User: The target is an anti-sigma factor antagonist from Pontibacter.

Target sequence: MKQFDVTTEQLGEIAIVRLKGELDASTSPVADTAMSEALKSTSKAVLIDCSALTYISSAGLGAVLSTYHDCNHRSVQLFLYGLQPKIKSVLNILGLEKVIPIATTEKEALYAVNGKAL

Starting binder: QKMVVITVKKKQAEKVIDVLKPLAENGLIKLKRDEDGDVIIELPELLKEMLESFLRRNGIEPRDIIIRKKKESQ

Modelled complex:
Amino acid sequence: MKQFDVTTEQLGEIAIVRLKGELDASTSPVADTAMSEALKSTSKAVLIDCSALTYISSAGLGAVLSTYHDCNHRSVQLFLYGLQPKIKSVLNILGLEKVIPIATTEKEALYAVNGKAL
Amino acid sequence: QKMVVITVKKKQAEKVIDVLKPLAENGLIKLKRDEDGDVIIELPELLKEMLESFLRRNGIEPRDIIIRKKKESQ
Repeated sequence: MKQFDVTTEQLGEIAIVRLKGELDASTSPVADTAMSEALKSTSKAVLIDCSALTYISSAGLGAVLSTYHDCNHRSVQLFLYGLQPKIKSVLNILGLEKVIPIATTEKEALYAVNGKAL
Repeated sequence: QKMVVITVKKKQAEKVIDVLKPLAENGLIKLKRDEDGDVIIELPELLKEMLESFLRRNGIEPRDIIIRKKKESQ
């Protein structure tokens, strides 16, 4: 049985959503709920921790892109970070790195959303 | 790379153009309107399923969408 887990952490006005496992059509409702709640709970940024994300399907990418659209609508920043090489390659092949903000590490994502290089 | 064409009925045109603007501006898709006012979306086939999911999540009804494969031209 595939396992997918989502945890959410609040860091001031920044929400961090940590994805673990495989994000596809069957697991996207769990991710959708977590990302939607994170967006409602923050005014500054939603960070998506992808370091334990091992697979993402087209439906999973649709969910992430929809979250990005919703964040923009509310003037909340979105960053993905920690993408494993295989998944980063998928995003690059699709060209999504041109649309969705991506950082390498959590520290870099936090610096970016705080608008400063520290 | 194989291309597909998605046509969205004109009643949804402004919503579709607004929602897809970041993708079009970054060169992932091409957007135009035909003579009837429908939105014509040209994209690589590999983006088709993601875009369908994205449009559905944004309230674009399946009955307002037509998908066709584009013949390769030289």

All structures and binding effects here are computed rather than measured.

The first mutant changes the binder's Leu28 to His, Leu46 to Pro and Phe54 to Asp. Loop residue Leu28 touches target Gly95, Leu96, Lys98 and Val99. In helix 2, Leu46 meets target Leu94, and Phe54 meets target Leu65, Ser66 and His69. Is a gain in affinity predicted?

Model: No, predicted affinity falls sharply, and no reliable complex emerges. Proline could disrupt the helix and the polar replacements could spoil hydrophobic packing, but their effects cannot be separated.

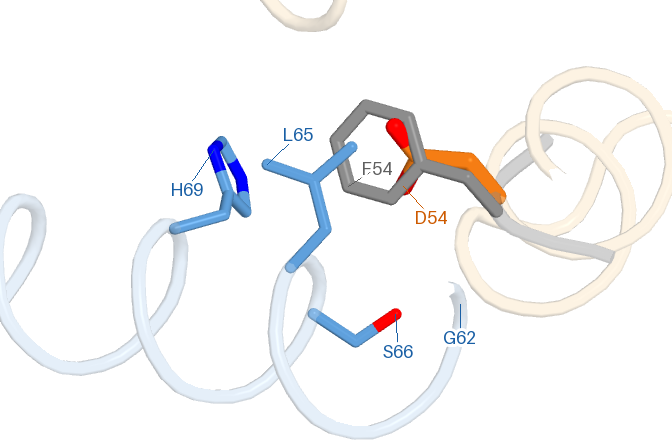
Phe54 to Asp, overlaid on the parent's pose, with the old side chain gray, the new one orange and target Gly62, Leu65, Ser66 and His69 blue. Each close-up shows one of several predicted models, with close polar atoms joined by dashes; the description keeps to bonds found in a majority of the models.

User: If the starting binder acquires only Leu46 to Phe, against target Leu94, which way would predicted binding move?

Model: Far downward, with no dependable binding geometry. Both side chains are hydrophobic, so the rigid ring may simply fit poorly.

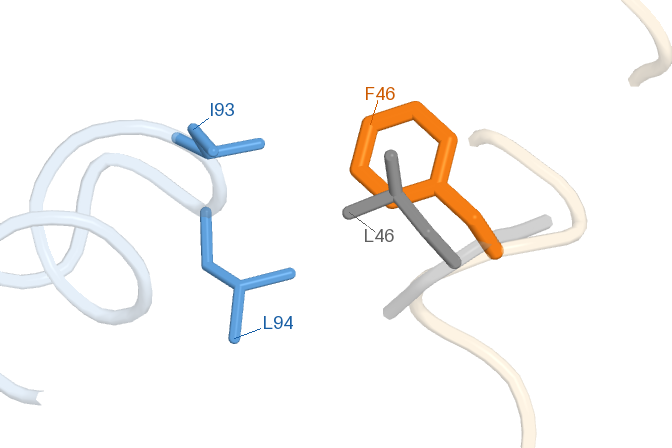
Leu46 to Phe beside target Ile93 and Leu94.

User: Neighboring Leu47 also rests on target Leu94. Is Leu47 to Val likely to strengthen binding?

Model: No, it is predicted to weaken it. Val47 still reaches target Leu94, but binder Leu28 loses target Leu96. The shorter side chain may support the surrounding packing less well.

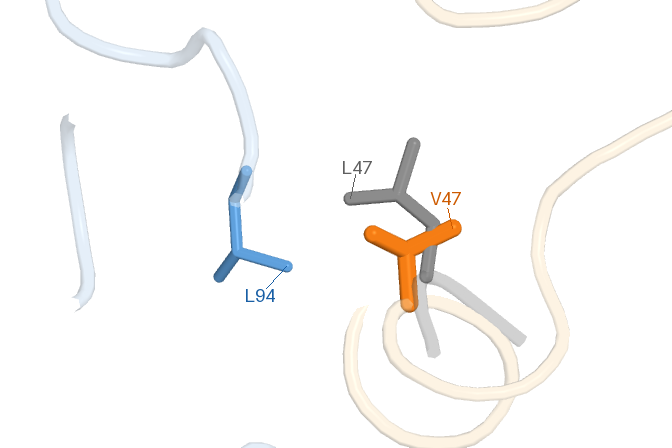
Leu47 to Val beside target Leu94.

User: Take Leu23 to Tyr, Met50 to Ala and Arg57 to His. Leu23, in helix 1, touches target Leu65. In helix 2, Met50 contacts target Ser58, Leu61, Leu65 and Leu96, while Arg57 forms a salt bridge with target Asp32 and touches target Ala63 and Ser66. Does the modelled hold strengthen?

Model: No, it gets much weaker, and the binder's placement becomes uncertain. Lost hydrophobic bulk, a lost salt bridge or crowding by tyrosine could each contribute.

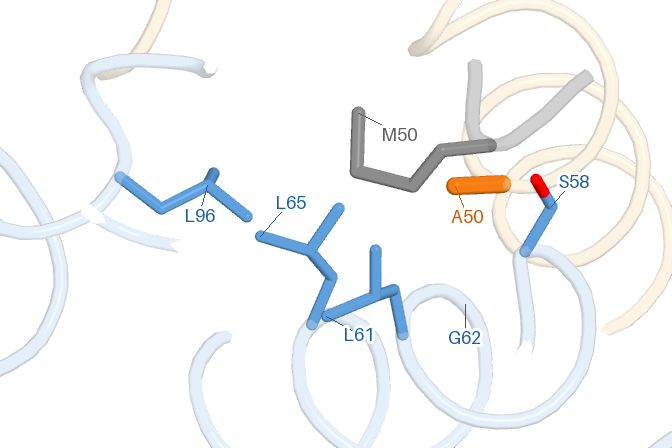
Met50 to Ala among target Ser58, Leu61, Leu65 and Leu96.

User: Does Arg57 to Phe alone, at that salt bridge, weaken or strengthen the predicted association?

Model: It weakens it. The ring lies against target Ser28, Asp32, Gly62, Ala63 and Ser66, but this broader packing apparently cannot make up for the missing charge pair.

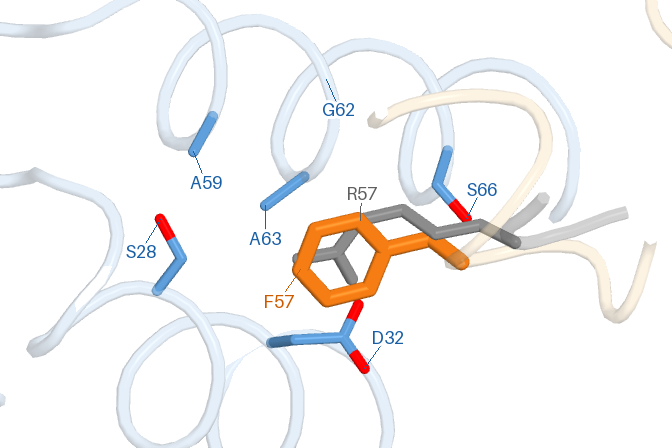
Arg57 to Phe near target Ser28, Asp32, Ala63 and Ser66.

User: Consider Glu49 to Thr, Phe54 to Ile and Arg57 to Gln. Glu49 grazes target Ser58, Phe54 covers target Leu65, Ser66 and His69, and Arg57 pairs with target Asp32. Does computed affinity improve?

Model: No, it drops steeply, leaving no trustworthy pose. Removing both an aromatic face and a positive charge is a plausible cause, though neither is isolated here.

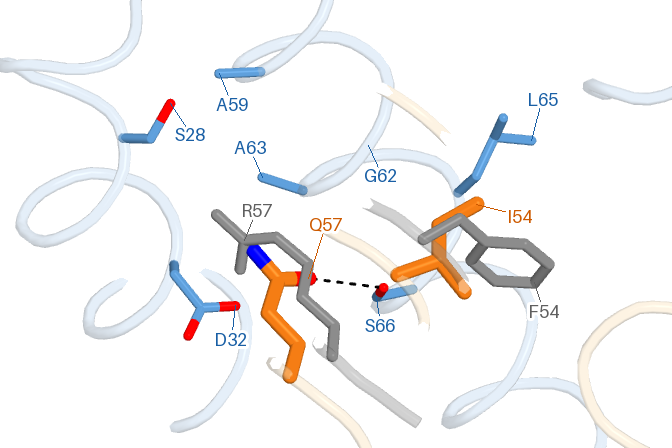
Arg57 to Gln and Phe54 to Ile near target Asp32, Leu65 and Ser66.

User: Suppose the parent acquires Leu23 to Val, Leu28 to Asp and Met50 to Phe. Leu23 and Met50 share target Leu65, while Leu28 and Met50 share target Leu96. Where would predicted binding go?

Model: Far down, without a convincing complex. Aspartate brings charge to a largely nonpolar patch and the other replacements reshape its packing, so any of them could be responsible.

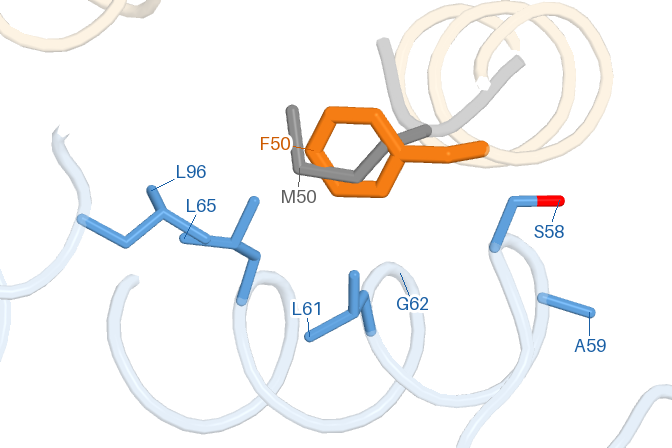
Met50 to Phe among target Ser58, Leu61, Leu65 and Leu96.

User: Are Leu46 to Met, Leu47 to Phe and Ser53 to Leu likely to strengthen binding? Both leucines touch target Leu94, and Ser53 skims target Ala59 and Gly62.

Model: No, predicted binding is much weaker, with no settled pose. Larger side chains at 47 and 53 might crowd the helix away from the target, but that is conjecture.

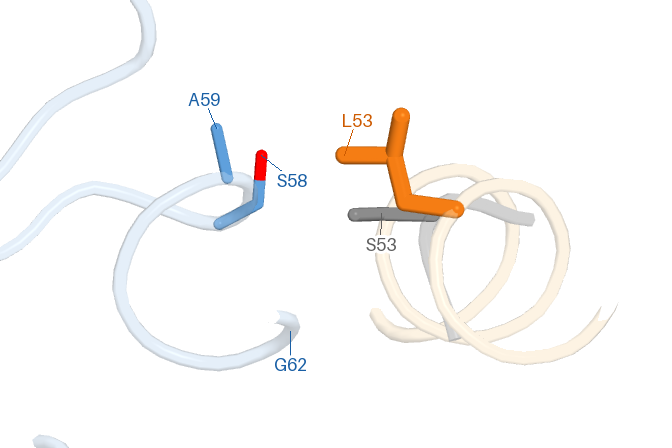
Ser53 to Leu near target Ser58, Ala59 and Gly62.

User: Does Phe54 to Tyr, over target Leu65, Ser66 and His69, tighten the modelled hold?

Model: Yes, it strengthens it, and this mutant becomes the parent. Tyr54 packs against the same residues, so the contacts alone do not explain the gain. Its added hydroxyl may suit the polar surroundings of target Ser66 and His69.

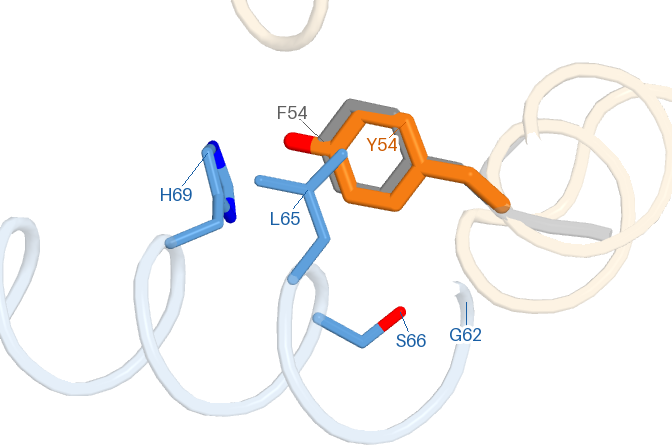
Phe54 to Tyr against target Leu65, Ser66 and His69.

User: Leu28 lies against target Gly95, Leu96, Lys98 and Val99. Does Leu28 to Phe weaken or strengthen the computed association?

Model: It weakens it greatly, and the binder adopts another pose. Phe28 now meets target Ile56, Ser57, Ser58, Leu61, Val90 and Leu94, with a backbone-to-backbone hydrogen bond to target Ser58. The original site probably accommodates the ring poorly.

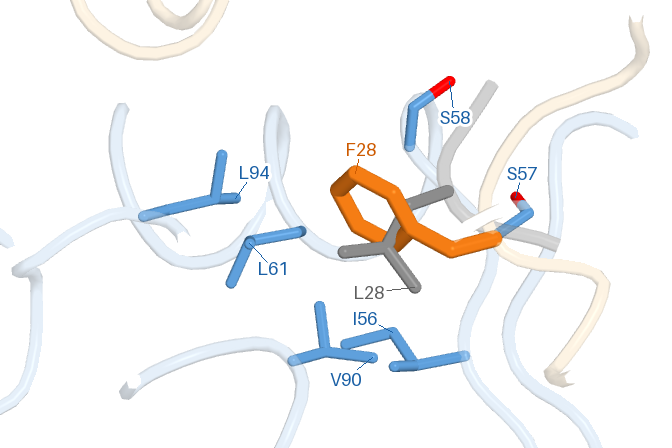
Leu28 to Phe, with the parent overlaid on the mutant's pose, near target Ile56, Ser58, Leu61, Val90 and Leu94.

User: Now Asn26 to Asp, Glu49 to Tyr and Arg57 to Ile. Asn26, in helix 1, touches target Lys98 and Val99, and Glu49 brushes target Ser58. In this parent, Arg57 bonds with target Ser28 and Asp32 and rests on target Gly62 and Ala63. Is an affinity gain expected?

Model: No, predicted affinity declines. Asp26 hydrogen bonds to target His69 and keeps target Val99, Tyr49 hardly engages, and Ile57 retains only the packing. Other contacts shift too, with binder Leu28 leaving target Gly95 and Lys98. Losing arginine's polar bonds is a likely contributor.

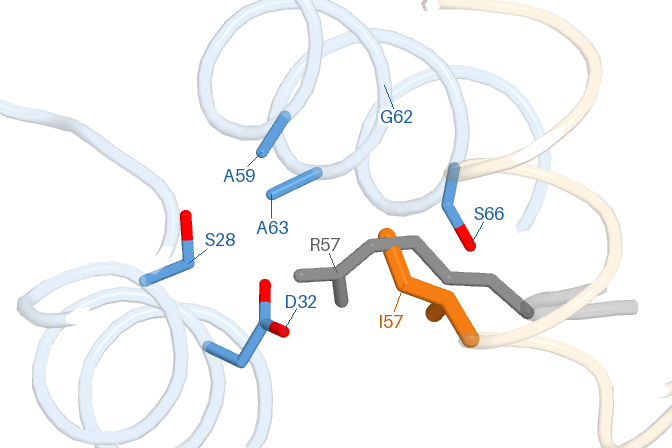
Arg57 to Ile near target Ser28, Asp32, Gly62 and Ala63.

User: Imagine Pro22 to Ile, Leu47 to Val and Asn58 to Lys. Pro22, in helix 1, touches target Tyr68, and Leu47 touches target Leu94. Asn58, in helix 2, just reaches target Ser66 and His69. Which way would predicted binding move?

Model: Upward, and all three replacements enter the parent. Lys58 forms a salt bridge with target Asp70, hydrogen bonds to target Ser66 and lies along target His69. Ile22 spans target Tyr68 and Val99, while Val47 only grazes target Leu94. Binder Ser53 also gains a hydrogen bond to the backbone of target Ala59. Since Val47 alone was unfavorable earlier, the benefit probably comes from Ile22, Lys58 or both.

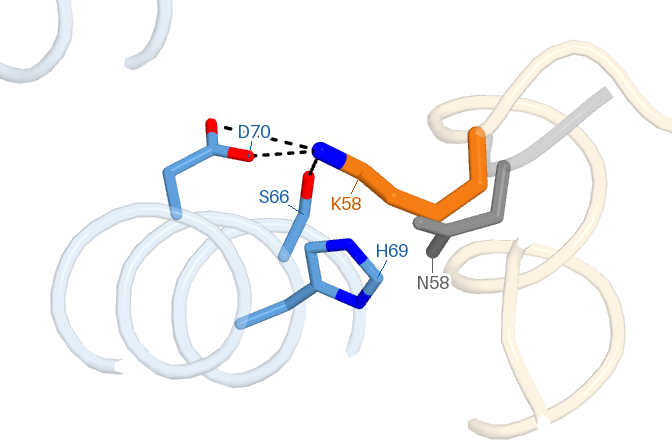
Asn58 to Lys beside target Ser66, His69 and Asp70.

User: Are Leu28 to Tyr, Met50 to Ile and Arg57 to Asn likely to strengthen binding? Leu28 now touches target Gly95 and Leu96, Met50 touches target Leu61 and Leu96, and Arg57 bonds with target Ser28, Asp32 and the Ala59 backbone.

Model: No, the prediction is far weaker and offers no reliable pose. A ring at 28 and loss of Arg57 were each unfavorable alone, so Ile50 need not be the cause.

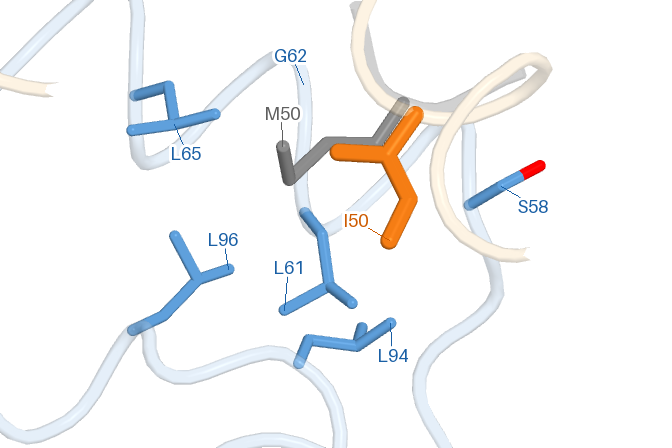
Met50 to Ile among target Leu61, Leu65, Leu94 and Leu96.

User: Does Arg57 to Gln by itself, amid those bonds to target Ser28, Asp32 and Ala59, strengthen the modelled hold?

Model: No, it becomes much weaker. Gln57 keeps the packing on target Ala63 and Ser66 and hydrogen bonds to the Ala63 backbone, but arginine's bonds vanish, and binder Ser53 loses target Ala59. Polarity alone seems insufficient without arginine's reach and charge.

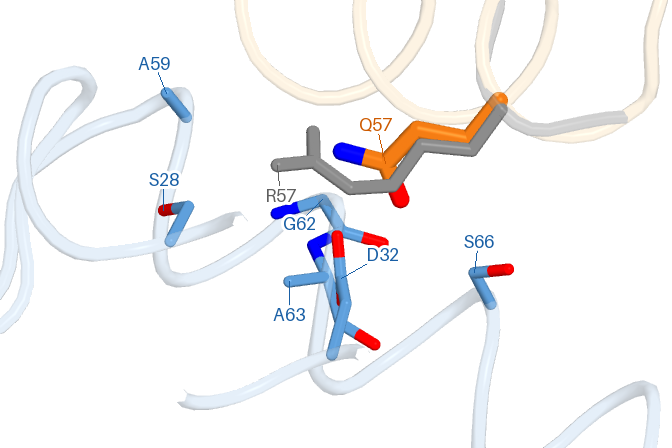
Arg57 to Gln near target Ser28, Asp32, Ala59, Ala63 and Ser66.

User: Does Leu28 to Ile, against target Gly95 and Leu96, weaken or strengthen the predicted association?

Model: It does neither appreciably, so Leu28 stays. Isoleucine keeps those contacts, suggesting that a similarly sized aliphatic side chain serves about as well.

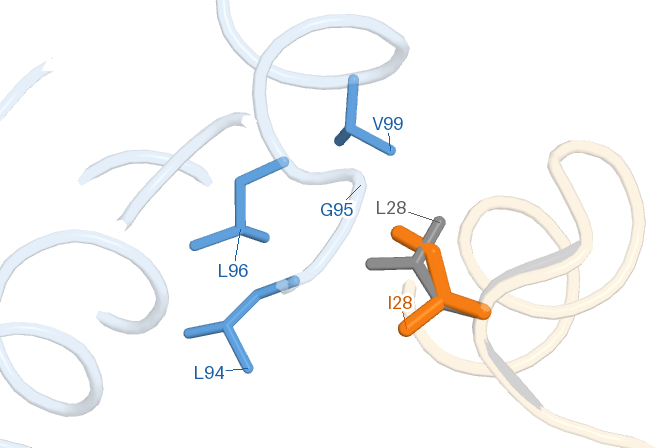
Leu28 to Ile beside target Gly95, Leu96 and Val99.

User: Met50 sits on target Leu61 and Leu96. Is Met50 to Val a predicted gain in affinity?

Model: No, it is essentially unchanged, and Met50 stays. Val50 keeps target Leu61 and trades target Leu96 for Ser58, while binder Glu49 gains a hydrogen bond to that serine. Such adjustments may offset the smaller side chain.

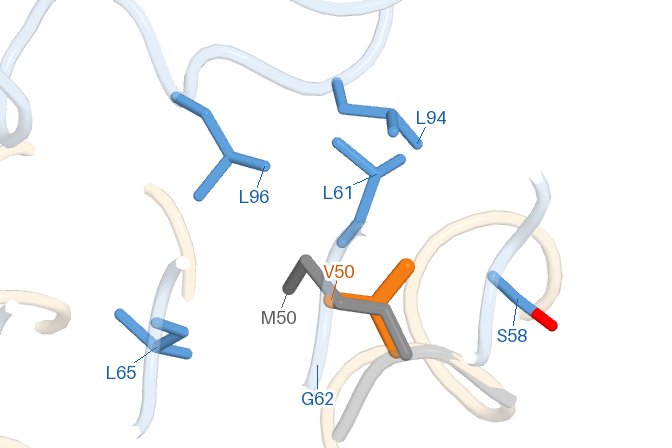
Met50 to Val among target Ser58, Leu61 and Leu96.

User: Asp18, in helix 1, glances off target His73. With Asp18 to Asn, where would computed binding go?

Model: Probably nowhere, and the parent stands. Asn18 makes no persistent target contact, so charge at this fringe seems to matter little.

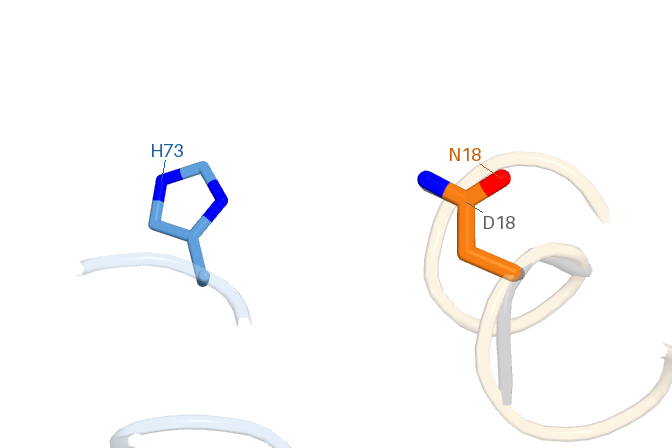
Asp18 to Asn near target His73.

User: Are Asn26 to Glu, Leu46 to Ile and Lys58 to Asp likely to strengthen binding? Asn26 touches target Lys98 and Val99, Leu46 touches target Leu94, and Lys58 engages target Ser66, His69 and Asp70.

Model: No, predicted binding weakens greatly. Glu26 and Ile46 keep their partners, but Asp58 only skims target His69. Binder Leu23 also loses target Leu65, and binder Ser53 loses target Ala59. Reversing the charge facing target Asp70 is the likeliest cause, though it is not tested alone.

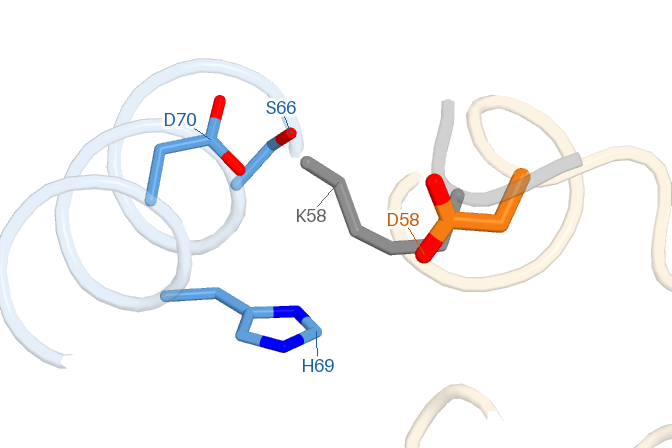
Lys58 to Asp beside target Ser66, His69 and Asp70.

User: Which design comes out best overall?

Model: The one carrying Pro22 to Ile, Leu47 to Val, Phe54 to Tyr and Asn58 to Lys. It is predicted to bind far better than the start, with a confidently modelled interface.

Final binder: QKMVVITVKKKQAEKVIDVLKILAENGLIKLKRDEDGDVIIELPELVKEMLESYLRRKGIEPRDIIIRKKKESQ

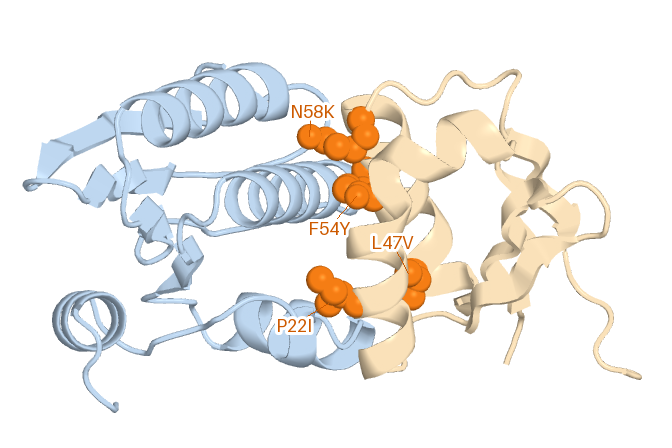
The final complex, with the target pale blue, the binder pale orange and side chains that differ from the start as orange spheres.

User: What does this target want from a binder?

Model: The predictions favor hydrophobic packing bordered by positive charges. Binder Arg57 pairs with target Asp32 and hydrogen bonds nearby, and every mutant replacing it fares worse. Lysine at 58 appears to suit target Asp70, though that evidence comes from combined replacements. At 54, tyrosine is favored over phenylalanine, covering target Leu65, Ser66 and His69 and, in the final model, hydrogen bonding to that histidine.

The nonpolar surface formed by target Leu61, Leu65, Tyr68, Leu94, Leu96 and Val99 appears to prefer non-aromatic hydrophobic partners: Ile22, Leu23, leucine or isoleucine at 28, Leu46, and methionine or valine at 50. Val47 is carried along without evidence that it helps.

The predictions argue against phenylalanine at 28 or 46, against giving up Arg57 and, less certainly, against negative charge at 58. Extra contacts alone are a poor guide, since a side chain can touch more of this target and still lower predicted affinity.